# Reading a minibinder against YvyF, change by change

The starting design is a 78-residue minibinder, two helices joined by a short loop. Its target is the flagellar operon protein YvyF from Eubacteriales, and how it sits there is uncertain, because the prediction cannot place it reliably.

Target sequence: MPEVRNCHRCKKIFMYVTGPQICDACKKIEEQEFERVRTFVRDFPGATIQEVSRETEVSANLIYRFLKEGRLEVAESSPIALQCENCGVRIKSGRFCVSCSKKLASDMISAGRTLKESFRDRDGNETGPREGGLRYIHGTKKD

Starting design: SEEEEDARNFRKMKAEYDEIAETFRDIERLLRRHPSGEDGRALRDLLRKFRTMLEILERALRYFRRRKAEHEAARAAQ

Modelled complex:
Amino acid sequence: MPEVRNCHRCKKIFMYVTGPQICDACKKIEEQEFERVRTFVRDFPGATIQEVSRETEVSANLIYRFLKEGRLEVAESSPIALQCENCGVRIKSGRFCVSCSKKLASDMISAGRTLKESFRDRDGNETGPREGGLRYIHGTKKD
Amino acid sequence: SEEEEDARNFRKMKAEYDEIAETFRDIERLLRRHPSGEDGRALRDLLRKFRTMLEILERALRYFRRRKAEHEAARAAQ
């Protein structure tokens, strides 16, 4: 639901609809910053977070956010890294390593299945959707 | 190899993503049938968790797509 909120970056009031709580102008600035960082990291794969931040004029916090979002990735040899939020192993992008992501997904699939079966028992046996509601009962003609 | 491992990880995560996305849609249908009370609250809570997991998997899949491009670029440079 749209509502008036303040932009977390520039603090100006704007009409918020969905997504990050930043205004369109700041979104555009962040996209420009993302491109500068992506280009620099590609061109200088050995750069530290401090070097990238200094040379692109983008804060280290924002660079880490790009990494956690999975939009930005660094070379395997890069000194820049994150830690899996569940097990702490070094990862180069995202919030969770592959192992933890799969485990969490498996657990959620199992929980979703259990919940669906609970409702199925209470709703009785569903016989699939009725196709369009049409009943071609031996020629439904209109004259 | 690292490229083979990345491809294996991508395939596995894509399968998990697809199954979670299908379950997400099923829960949405249940919520429409049971929108209020404790049932509605539980279904909405579960939808939030599934949405978060879909976002996590989307980011991981994006990472592995970019890794594939890196491997192709490295081979072209050889």

All structures and effects on binding here come from a computational model, not from measurement. Each mutant is made from the best design so far and compared with it. Residues belong to the binder unless marked as the target's.

## E to A at position 2, M to F at position 13

Predicted affinity decreases after these two changes in the first helix. Neither design has a reliable placement, so contacts cannot explain the loss. Both changes are dropped.

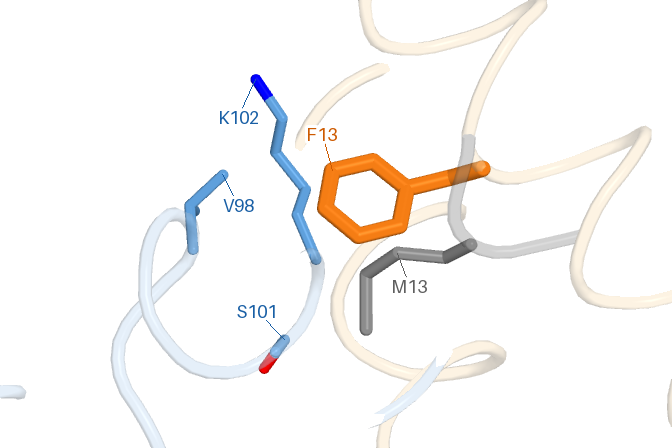
M to F at position 13 near target V98, S101 and K102, with the old side chain gray, the new one orange and target residues blue. These views use one predicted model apiece and draw its polar contacts as dashes; a bond that most other predictions lack is treated as absent in the text.

## D to A at position 26

The A26 mutant is predicted to bind less strongly and is set aside. It removes a negative charge from the first helix, but with the placement unresolved, no lost partner can be identified.

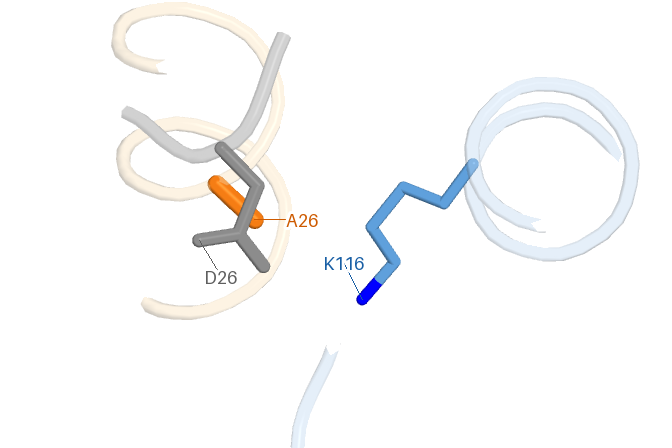
D to A at position 26, with target K116.

## L to K at position 30, Y to F at position 63

Per the model, K30 with F63 probably lowers affinity. One change puts a charge in place of a hydrophobic side chain, and the other removes a hydroxyl. The complex remains too uncertain to assign blame, and neither stays.

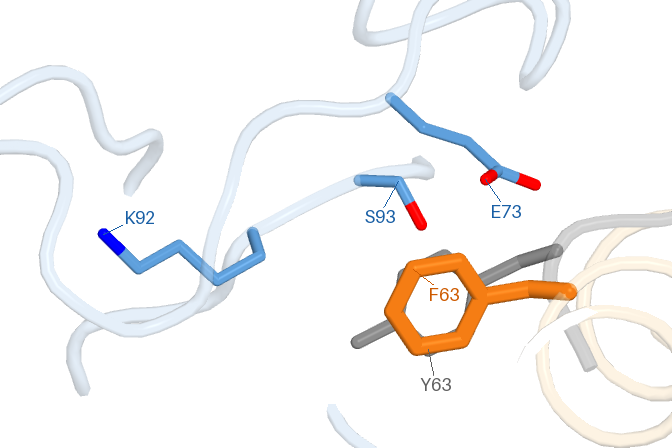
Y to F at position 63, with target E73, K92 and S93.

## K to I at position 49, R to N at position 67

Computed affinity falls when I49 and N67 replace two positive charges on the second helix. There are again no trustworthy contacts to interpret, and the start remains the best design so far.

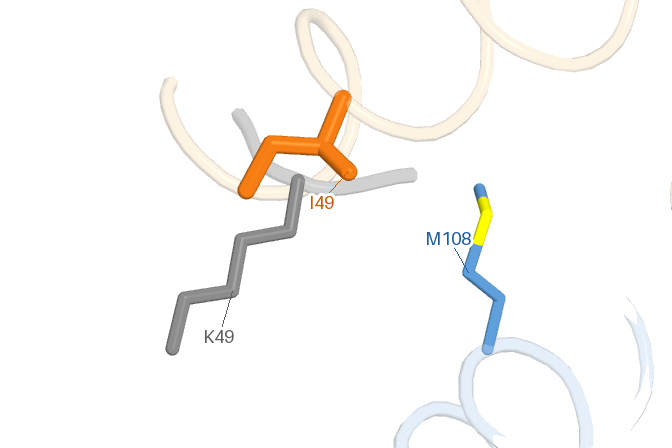
K to I at position 49, with target M108.

## R to G at position 59

The G59 mutant is expected to bind more strongly and becomes the best design so far. The binder now has a definite placement, in which G59 just grazes target G70. Glycine has no side chain to offer, so the likely benefit is room: the long arginine may have kept the second helix away from this target loop.

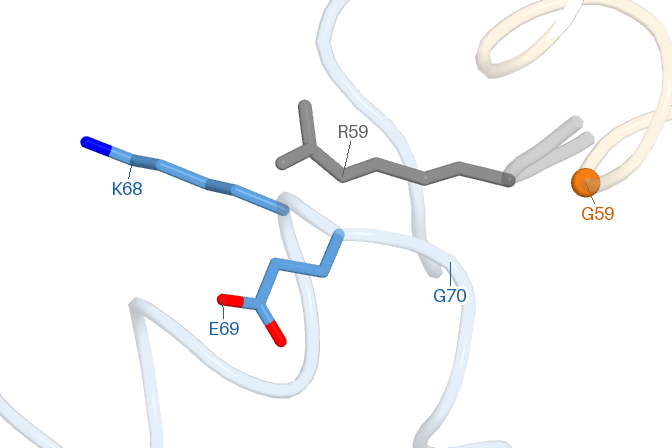
R to G at position 59, with target K68, E69 and G70.

## E to L at position 16, K to V at position 49

According to the model, L16 with V49 probably boosts affinity, and both are kept. L16 rests on target K102 and A105, as the glutamate did. V49 sits against target M108, which the lysine only brushed, while L46 loses contact with target L115. Nonpolar side chains plausibly suit this largely hydrophobic face of the target helix, though the two contributions cannot be separated. The similar I49 lost earlier, but with a different companion and without G59.

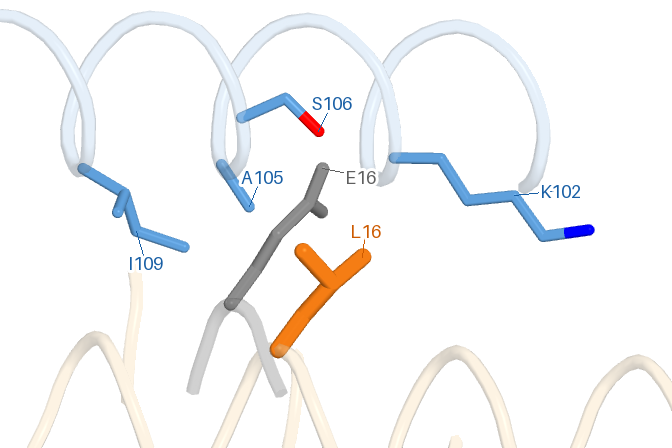
E to L at position 16, with target K102, A105, S106 and I109.

## K to Y at position 12, I to W at position 20

Predicted affinity drops sharply with Y12 and W20, and both are discarded. Beforehand, K12 lies against target K102, and I20 against target A105 and I109. Afterwards the binder cannot be placed with confidence. Tryptophan may be too bulky for the space between the helices, although the tyrosine could contribute.

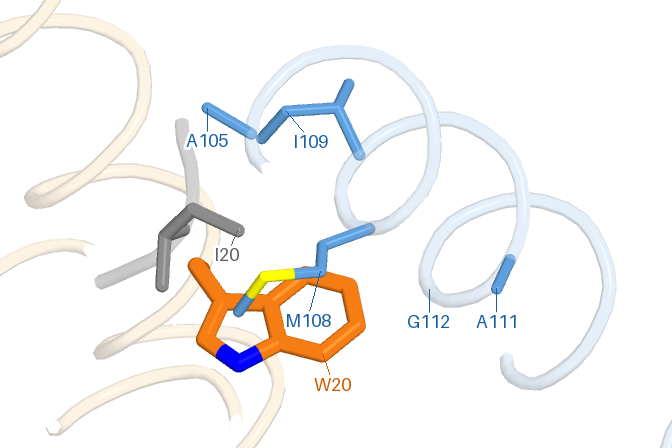
I to W at position 20, with target A105, M108, I109, A111 and G112.

## K to Y at position 12, M to E at position 53

The mutant with Y12 and E53 is modelled as binding less strongly and is not kept. Y12 preserves the contact with target K102. M53 spans target L104, A105 and M108, whereas E53 reaches only M108, suggesting that a charge fits poorly in this nonpolar patch. Y12 may cost something too, but the placement survives it here, which points to W20 in the previous collapse.

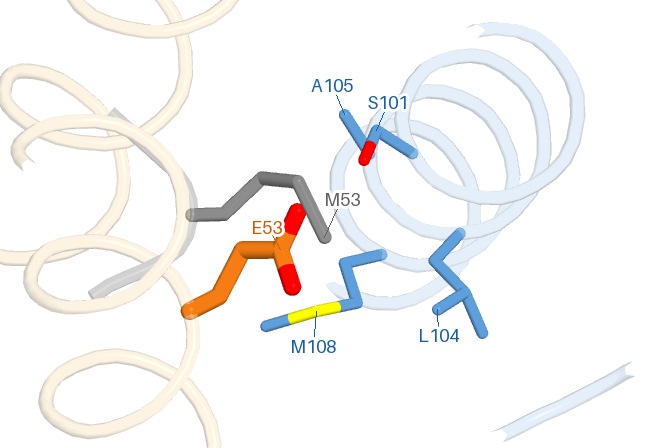
M to E at position 53, with target S101, L104, A105 and M108.

## M to V at position 13

Per the model, V13 probably does not alter affinity, and it is not adopted. The methionine's contact with target K102 gives way to a faint one with target V98, and L46 regains target L115. These small shifts may offset each other.

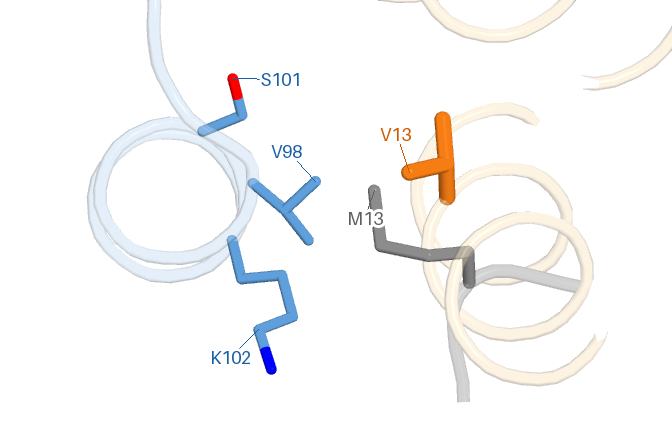
M to V at position 13, with target V98, S101 and K102.

## T to H at position 23

Computed affinity is maintained with H23, so the threonine stays. T23 sits over target G112, while histidine reaches target I109, R113 and K116, hydrogen bonding to the last. N9 also meets target V98, and L46 meets target L115. The contacts do not explain why these additions bring no gain.

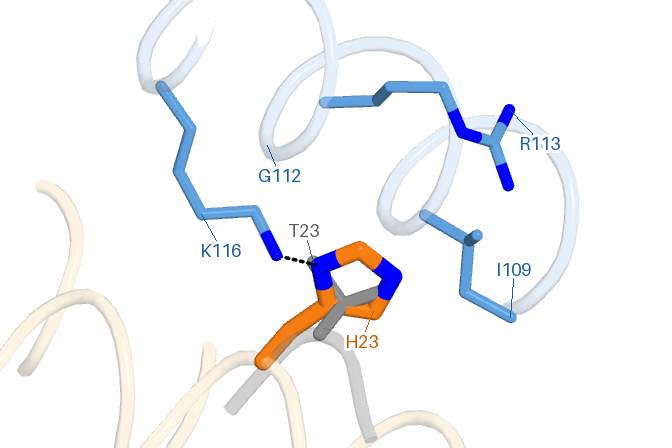
T to H at position 23, with target I109, G112, R113 and K116.

## M to L at position 13, L to Y at position 46

The mutant with L13 and Y46 is predicted to bind more strongly, and both carry forward. M13 leaned on target K102, whereas L13 only skims it and target S101. Position 46 trades a contact with target I137 for one with target L115, and R66 gains a hydrogen bond to the backbone of target G70. An aromatic ring against leucine is a plausible source of the gain, but neither change is tested alone.

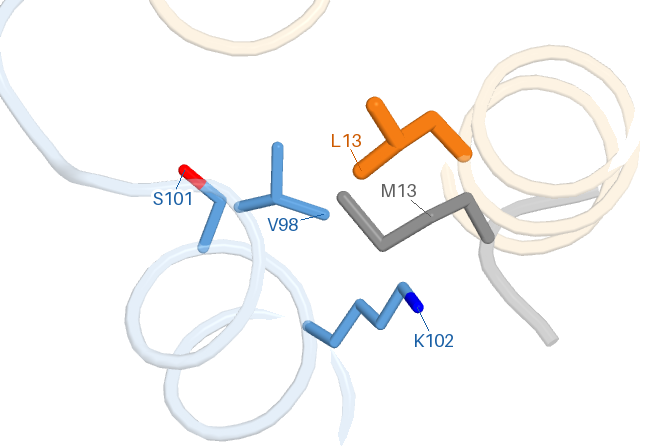
M to L at position 13, with target V98, S101 and K102.

## I to F at position 20, R to A at position 66

In the model, F20 with A66 probably lowers affinity, and neither is retained. F20 keeps target A105 and I109 and adds M108, while Y46 gains contact with target A111 and G112, including a backbone hydrogen bond. However, A66 gives up arginine's hydrogen bonds to the backbone of target G70 and R71 and its salt bridge with target E73, which Y63 also leaves. Losing that hold on the loop may outweigh the new packing, or position 20 may tolerate large rings poorly.

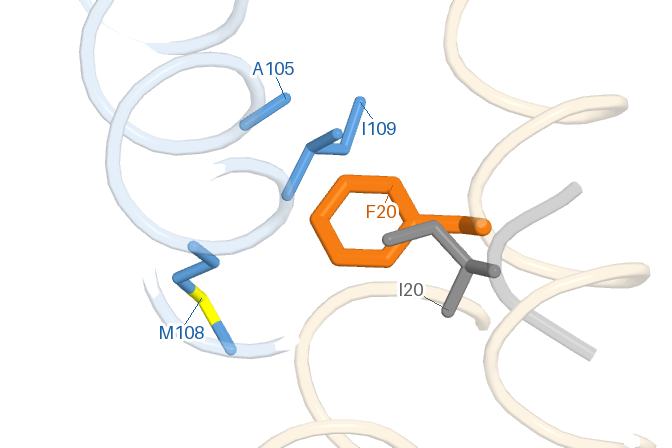
I to F at position 20, with target A105, M108 and I109.

## R to A at position 51

Predicted affinity holds steady with A51. Neither side chain makes a lasting contact with the target, which probably explains the indifference. R51 remains.

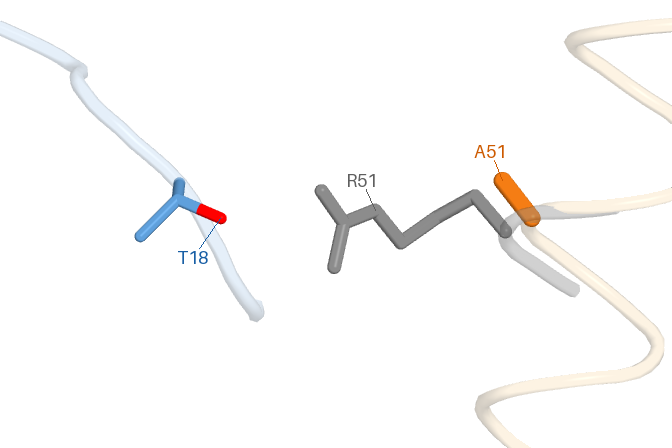
R to A at position 51, with target T18.

## K to D at position 12, E to R at position 70

The mutant with D12 and R70 is expected to bind more strongly and becomes the best design so far. Both old residues sit near a like charge, K12 by target K102 and E70 by target E73. Each reversal creates a salt bridge with that same neighbor, and Y63 picks up target S93. Turning repulsion into attraction probably helps, though the share of each site is unknown.

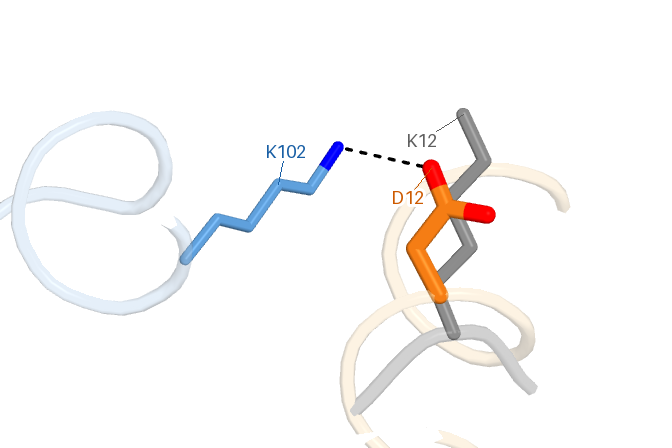
K to D at position 12, with target K102.

## E to I at position 19, H to A at position 34

Per the model, I19 with A34 probably leaves affinity unchanged, and the pair is not taken up. I19 still touches target I109 but loses glutamate's salt bridge with target R113. In the loop, A34 loses histidine's contact with target F119. These interactions may be worth little, or isoleucine's nonpolar surface may compensate.

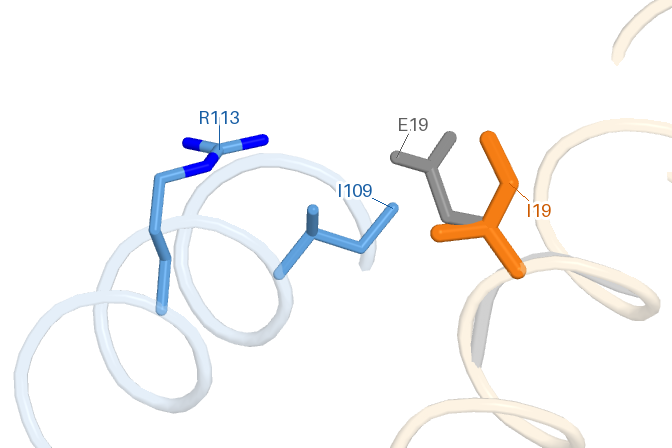
E to I at position 19, with target I109 and R113.

## D to R at position 26, L to F at position 30

Computed affinity falls steeply with R26 and F30, and both are rejected. D26 forms a salt bridge with target K116, whereas R26 brings a like charge and scarcely reaches target K116 and F119. F30 keeps leucine's contact with target F119 but loses K116. R33 also loses its salt bridge with target D123, and H34 leaves target F119, suggesting that this end of the binder is pushed away. R67 moves clear of the like-charged target K92, apparently too small a relief to compensate.

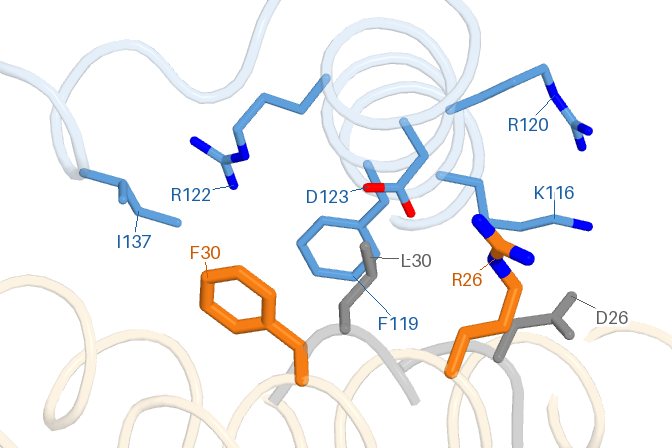
D to R at position 26 and L to F at position 30, with target K116, F119, R120, R122, D123 and I137.

## R to H at position 62

The H62 mutant is predicted to bind less strongly, so arginine stays. R62 donates a hydrogen bond to the backbone of target E69. Histidine, probably too short to do the same, makes only glancing contact with target G70.

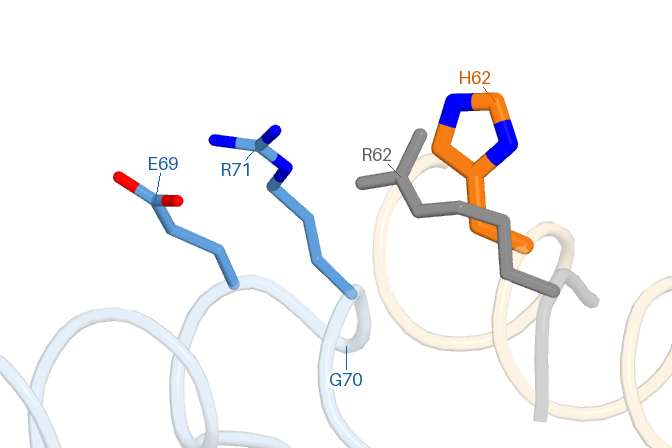
R to H at position 62, with target E69, G70 and R71.

## The overall best design

The best design is the mutant that introduces D12 and R70: SEEEEDARNFRDLKALYDEIAETFRDIERLLRRHPSGEDGRALRDYLRVFRTMLEILEGALRYFRRRKARHEAARAAQ

It also carries L13, L16, Y46, V49 and G59. It is predicted to bind far more strongly than the start, and its interface is modelled with confidence.

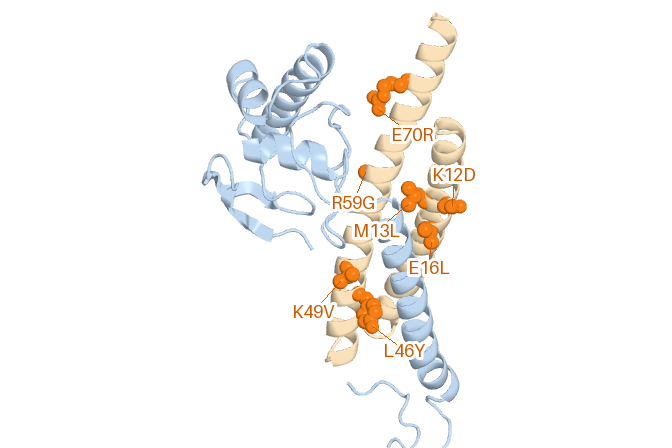
The whole final complex, with the target pale blue, the binder pale orange and side chains that differ from the start as orange spheres.

## What this target wants from a binder

The predictions favor a nonpolar face along the target helix from V98 to F119. L16, I20, V49, F50 and M53 cover the patch around target A105, M108 and I109, while I27, L30, L43 and Y46 gather around target L115 and F119. Of these, I27, L43 and F50 are never varied, so their roles rest on contacts alone.

Around that face, the model favors complementary charges: acids at positions 12 and 26 for target K102 and K116, and arginines at 66 and 70 for target E73. Near target E69 to R71, it prefers glycine at 59, apparently for clearance, and long hydrogen bond donors at 62 and 66 that reach the target backbone.

The predictions argue against arginine at 59, histidine at 62 and removing the acid at 26. Less certainly, because the evidence comes from paired changes, they disfavor large rings at 20, a charge at 53, replacing L30 and trimming R66. Position 51 appears to matter little, and position 23 shows that extra contacts alone need not raise predicted affinity.